Side-chain preferences at a nanobody interface with an alphaproteobacterial methyltransferase

The target is a methyltransferase from Alphaproteobacteria, or possibly one domain of it: MTGQNRSAAVMQRRRVAPDSLDYFPTPPFATRALCEFLSRGAPSLPLADMRVWEPACGELHMARALGEYFGDVRSSDVHRYGDHEVMDFLFFGGREPETDWIITNPPFVLAEHFIQTALTVAKGGVAMLLRGAFLEGQDRYAHLFERTPPDYVLQFTERVVMLEGRLIRAGEVDPFAEKGGTKASSATSYCWFVWLGGGFEWRDTRLRWIAPCRQRLERPGDYPDYAAVAADRPDDGQIDIADILGEAA

The starting binder is a nanobody (VHH) of 121 residues: EVQLVESGGGVVQPGGSLRLSCAASGFDPNTIRESWVRQAPGKGPEWVSAIWVSSGLTYYADSVKGRFTISRDNSKNTLYLQMNSLRPEDTALYYCAKDSLLGIGKREIISSQGTLVTVSS

The site includes a helical stretch of the target bearing Glu112, His113, Gln116, Leu119 and Thr120, a mixture of polar and hydrophobic groups. Around it lie a loop carrying Leu90, Phe91 and Phe92, the helical residues His143 and Arg147 with neighbouring Thr148, and a largely nonpolar patch formed by Trp195, Leu196, Gly197 and Phe200. Numbering is sequential along each chain and follows no antibody scheme.

All structures and effects on binding described here are predicted by computation, and none has been measured. Each trial mutates the incumbent, the best design so far, and is compared with it.

Trial 1. With tryptophan in place of Asn30, glutamine in place of Ile32 and asparagine in place of Ser55, the binder ranks far lower than the starting design. The original residues all engage the target: Asn30 hydrogen-bonds to Arg147, Ile32 rests against Gln116, and Ser55 hydrogen-bonds to His113. The variant cannot be placed reliably on the target, so its contacts are unknown. Disturbing these separate footholds together may be too much, but no single mutation can be blamed.

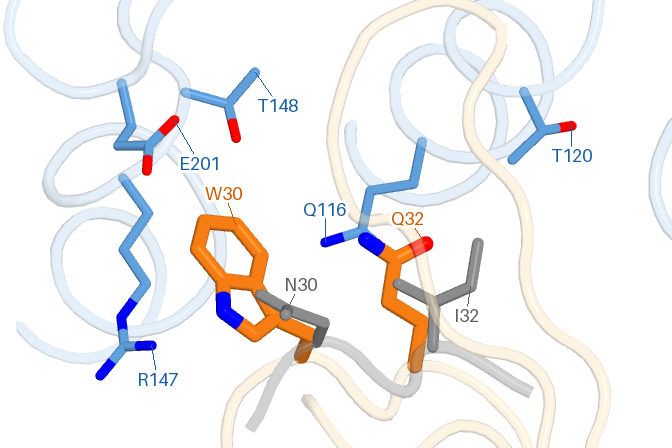
Tryptophan in place of Asn30 and glutamine in place of Ile32, with old side chains in gray, new ones in orange and target residues, including Gln116, Thr120 and Arg147, in blue. Only one of the repeated predictions is pictured each time, with dashes for its possible hydrogen bonds; the discussion ignores those that don't recur across predictions.

Trial 2. Arginine in place of Gly103 ranks lower than the incumbent. This glycine, in the binder's CDR3 loop, only grazes target Leu119 and Phe200, and the arginine makes equally faint contact with Leu119, Gly199 and Trp202. A long, charged side chain thus gains no firm partner, although such marginal contacts do not explain the decline.

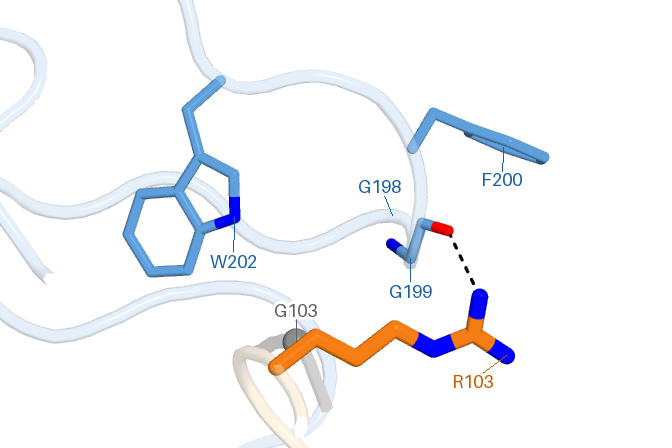
Arginine in place of Gly103, beside target Gly199, Phe200 and Trp202.

Trial 3. A variant with tryptophan in place of Asn30, histidine in place of Ile32 and threonine in place of Arg107 ranks lower. The binder shifts on the target, and the tryptophan lies against Arg147 without the asparagine's hydrogen bond. Binder positions 32 and 107 still meet target Gln116 and Thr120, respectively. The partners survive, so the cost may lie in how well the new side chains fit them.

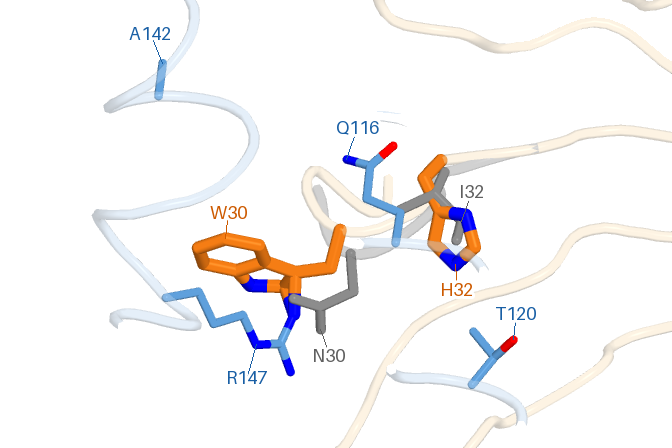
Tryptophan in place of Asn30 and histidine in place of Ile32 near target Gln116, Thr120 and Arg147, with the old binder superimposed on the new pose.

Trial 4. Arginine in place of Asn30 leaves the ranking essentially unchanged, and the incumbent stays. The hydrogen bond to target Arg147 disappears and the arginine finds no lasting partner, as might be expected of like charges. As the binder moves, its Pro29 settles against Arg147, while its Arg33 and Trp52 lose their hold on target Leu90. The Asn30 hydrogen bond appears dispensable, at least when the interface can rearrange.

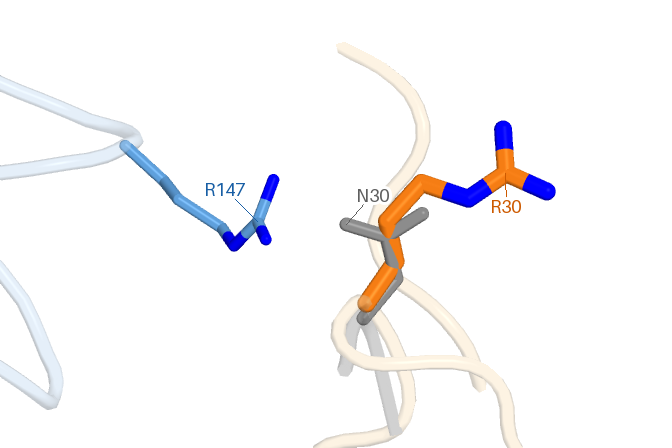
Arginine in place of Asn30, shown with target Arg147.

Trial 5. Given tyrosine in place of Leu101, the design ranks lower. The CDR3 leucine sits against target Leu119 and Thr120, and the tyrosine keeps both while also reaching Thr148. Wider contact is therefore no guarantee of improvement. One inference is that a rigid ring with a polar hydroxyl fits this space less comfortably than an aliphatic side chain.

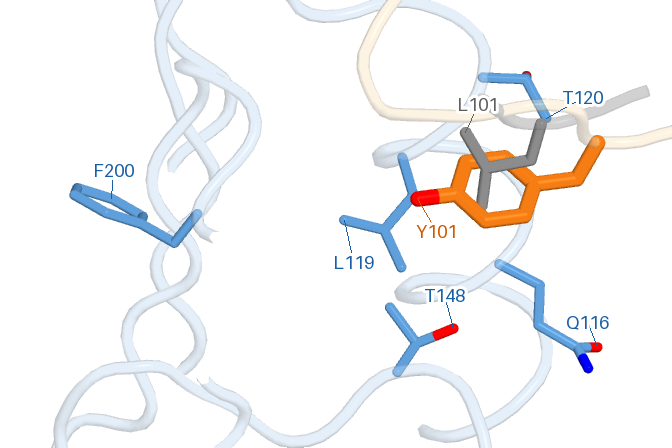
Tyrosine in place of Leu101, among target Leu119, Thr120 and Thr148.

Trial 6. Combining asparagine in place of Trp52, leucine in place of Ile104 and leucine in place of Lys106 gives a design that ranks far lower. In the incumbent, Trp52 covers target Leu90 and His113, Ile104 nestles among target Leu119, Trp195, Leu196, Gly197 and Phe200, and Lys106 merely brushes Leu119. No dependable arrangement emerges for the variant. Losing the large aromatic surface, or moving the branch point at position 104, could each undermine hydrophobic packing, but the trial does not separate them.

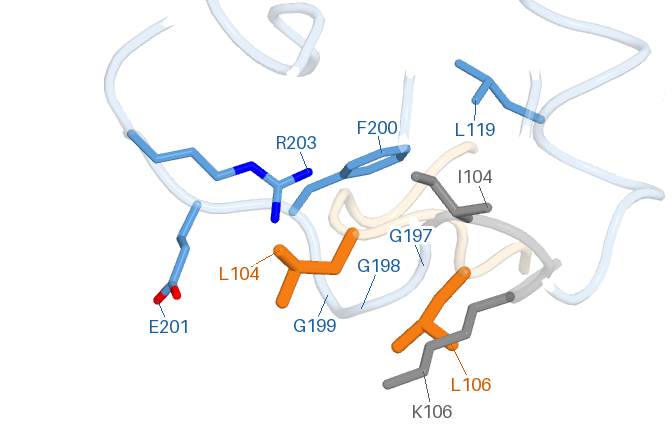
Leucine in place of both Ile104 and Lys106, overlaid on the earlier design's pose near target Leu119, Gly197 and Phe200.

Trial 7. Methionine in place of Leu101, together with serine in place of Ile104, ranks lower. The methionine retains target Leu119 and exchanges Thr120 for Gln116. The serine still touches target Gly197 and Phe200 but no longer reaches Leu119, Trp195 or Leu196. A small polar residue probably leaves this nonpolar patch underfilled, though the methionine may share responsibility.

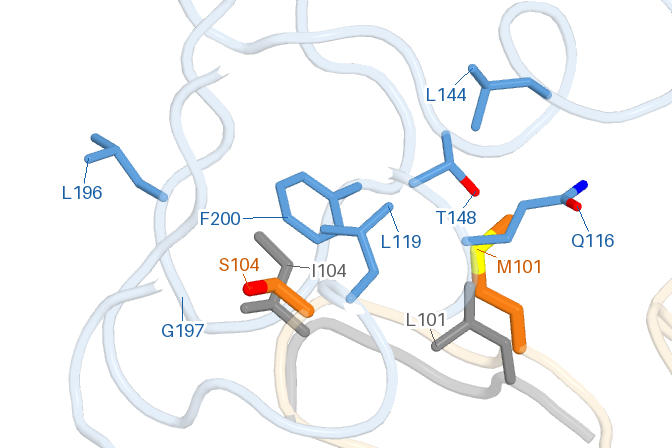
Serine in place of Ile104 and methionine in place of Leu101, with target Gln116, Leu119, Leu196 and Phe200.

Trial 8. With methionine in place of Trp52 and asparagine in place of Gly105, the design ranks about level with the incumbent and is not retained. Methionine preserves the contacts with target Leu90 and His113, suggesting that a nonaromatic hydrophobic group can serve here. The asparagine keeps the glycine's backbone-to-backbone hydrogen bonds with target Leu119 and Ala122, and adds packing against Ala122 and Lys123, without net benefit to the pair.

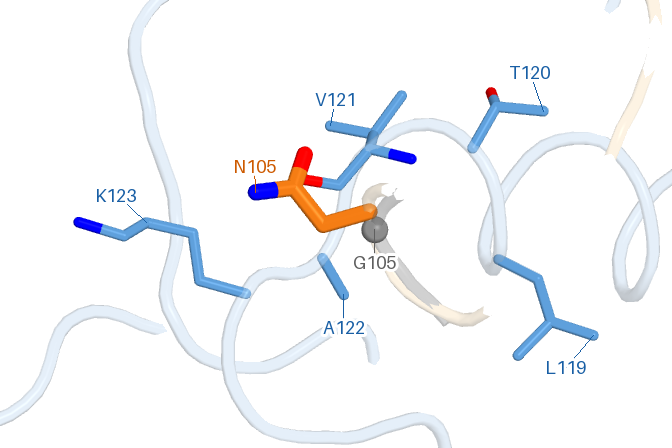
Asparagine in place of Gly105, alongside target Leu119, Ala122 and Lys123.

Trial 9. The pairing of glycine in place of Ser54 with alanine in place of Arg107 ranks lower. The serine's contact with target His143 dwindles to a faint touch, while the alanine still meets Thr120 as the arginine does. Both mutations remove side-chain surface, and glycine may also loosen the binder's CDR2 loop; either effect could account for the result.

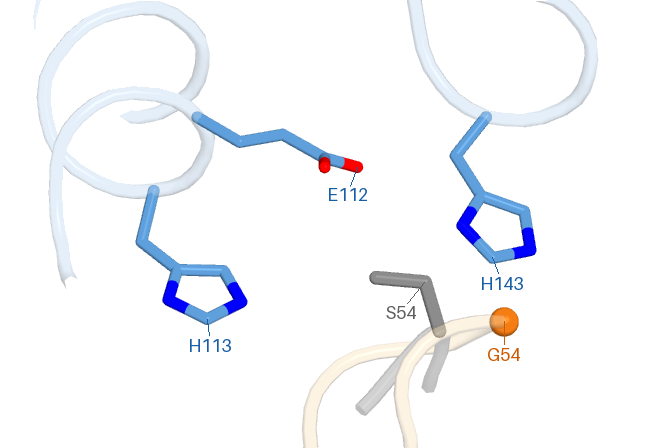
Glycine in place of Ser54, near target Glu112, His113 and His143.

Trial 10. When the binder carries valine in place of Leu101, proline in place of Gly103 and leucine in place of Ile104, it ranks far lower. The original segment spans the target from Leu119 and Thr120 to the patch around Leu196, whereas the variant has no trustworthy placement. Proline restricts the backbone far more than glycine and may distort the loop. Leucine at position 104 recurs from trial 6, which makes it suspect without isolating its effect.

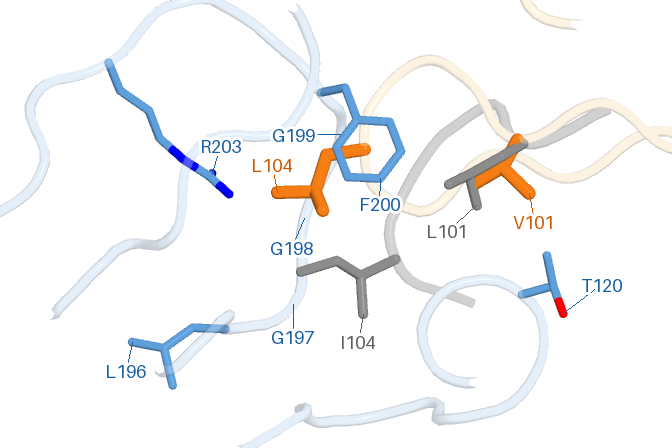
Leucine in place of Ile104 and valine in place of Leu101, overlaid on the earlier design's pose near target Thr120, Leu196 and Phe200.

Trial 11. Aspartate in place of Ser55, methionine in place of Thr58 and arginine in place of Gly105 together rank lower. The aspartate maintains the hydrogen bond to target His113, and position 58, previously without a stable partner, just reaches target Arg15. The binder shifts, and its new arginine leans on target Lys123 without the backbone hydrogen bonds to Leu119 and Ala122. The bulky residue may displace the loop with little in return, but the lost bonds need not be the cause.

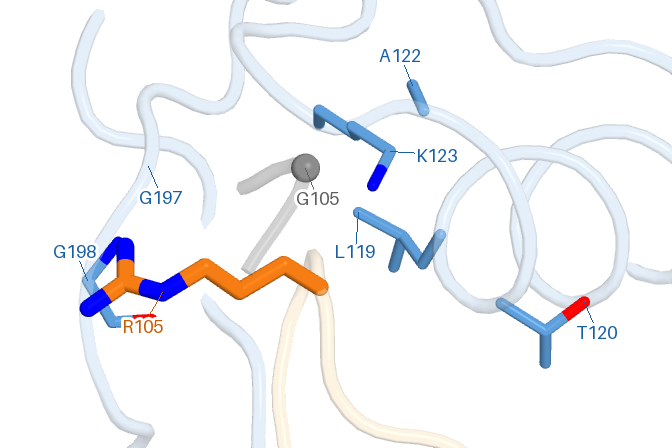
Arginine in place of Gly105, with target Leu119, Ala122 and Lys123.

Trial 12. Phenylalanine in place of Ile32 ranks higher, and this variant becomes the incumbent. The ring keeps the isoleucine's contact with target Gln116 and extends to Thr120, a helical turn away. Elsewhere, binder Pro29 gains contact with target Arg147, binder Trp47 moves from Gly93 to Phe92, and binder Arg33 loses its hydrogen bond to the Leu90 backbone. The gain belongs to this lone mutation, plausibly because a broad, nonpolar face covers the helix more fully.

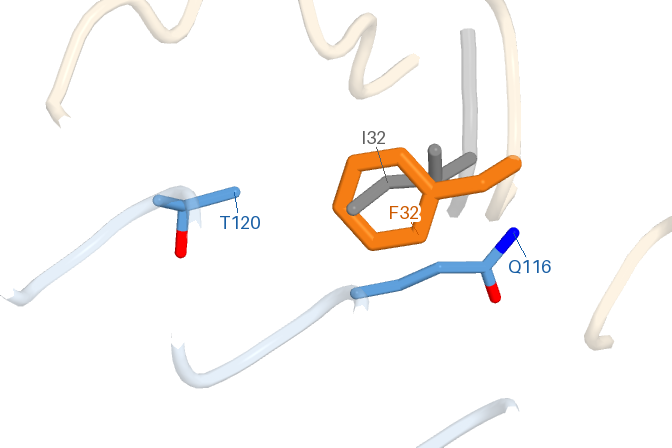
Phenylalanine in place of Ile32, beside target Gln116 and Thr120.

Trial 13. Adding phenylalanine in place of Trp52 and isoleucine in place of Leu102 yields a design that ranks higher, and both mutations are carried forward with Phe32. The smaller ring still lies against target Leu90 and His113. The isoleucine lightly touches target Phe200, whereas the leucine has no persistent contact. A neater fit is possible, but these modest differences neither explain the gain nor assign it to one mutation.

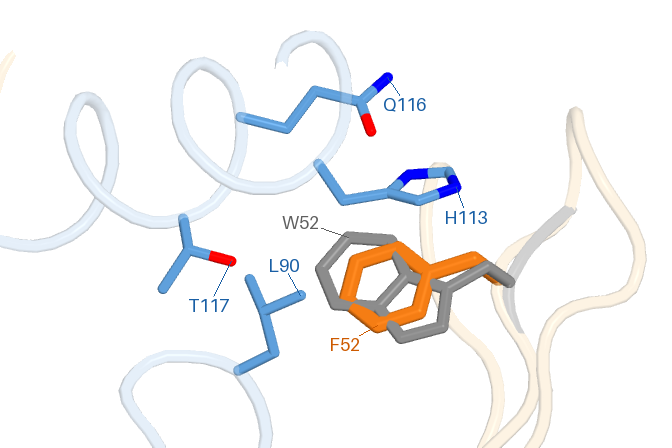
Phenylalanine in place of Trp52, with target Leu90, His113, Gln116 and Thr117.

Trial 14. With aspartate in place of Glu34, valine in place of Leu101 and arginine in place of Gly103, the design ranks higher, and all three are kept. Neither acid at position 34 steadily engages the target. The valine adds target Gln116 to Leu119 and Thr120, while the arginine, like the glycine, only skims Leu119 and Phe200. The loop appears to resettle: the backbone of binder Ile102 gains a hydrogen bond to target Thr148, binder Ile104 reaches Lys123, and binder Gly105 gives up its backbone bonds to Leu119 and Ala122. Since Arg103 alone ranks lower in trial 2, and Val101 belongs to the far lower variant of trial 10, their effects probably depend on the surrounding residues.

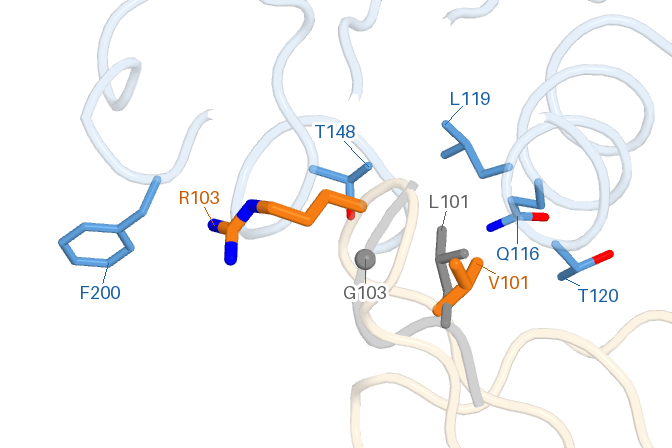
Valine in place of Leu101 and arginine in place of Gly103, near target Gln116, Leu119, Thr120, Thr148 and Phe200.

The best design overall is that of trial 14, which ranks far higher than the start and has a confidently predicted interface. It carries Phe32, Asp34, Phe52, Val101, Ile102 and Arg103.

Its sequence is: EVQLVESGGGVVQPGGSLRLSCAASGFDPNTFRDSWVRQAPGKGPEWVSAIFVSSGLTYYADSVKGRFTISRDNSKNTLYLQMNSLRPEDTALYYCAKDSVIRIGKREIISSQGTLVTVSS

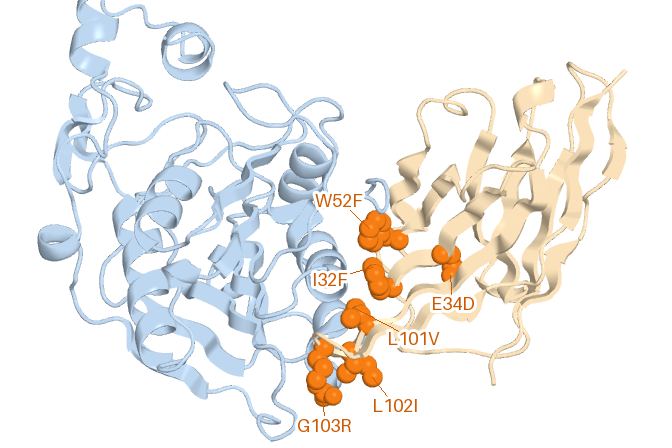
The whole final complex, with the target in pale blue, the binder in pale orange and side chains that differ from the start as orange spheres.

The predictions favor a binder that covers the target helix from His113 to Thr120 with well-fitted hydrophobic side chains. Phenylalanine at binder position 32, against Gln116 and Thr120, has the most direct support. Position 52 appears to need a hydrophobic group over Leu90 and His113, and position 101 a compact aliphatic one against Leu119 and Thr120. Isoleucine is favored at position 104, facing the patch around Leu196, since every variant replacing it ranks lower, though always alongside other mutations.

Around this core, the modelled binder meets the target's Leu90 to Phe92 loop with Trp47, Ala50 and Tyr59, and Thr120 with Arg107. Small polar residues supply hydrogen bonds, from binder Asn30, Ser54 and Ser55 to target Arg147, Glu112 and His113, respectively. The predictions disfavor tyrosine at position 101 and, less certainly because the mutations are grouped, polar residues at 32, 52 or 104, tryptophan at 30, proline at 103, arginine at 105, and shortened side chains at 54 and 107. Overall, they favor nonpolar surfaces that fit together over the preservation of any particular hydrogen bond.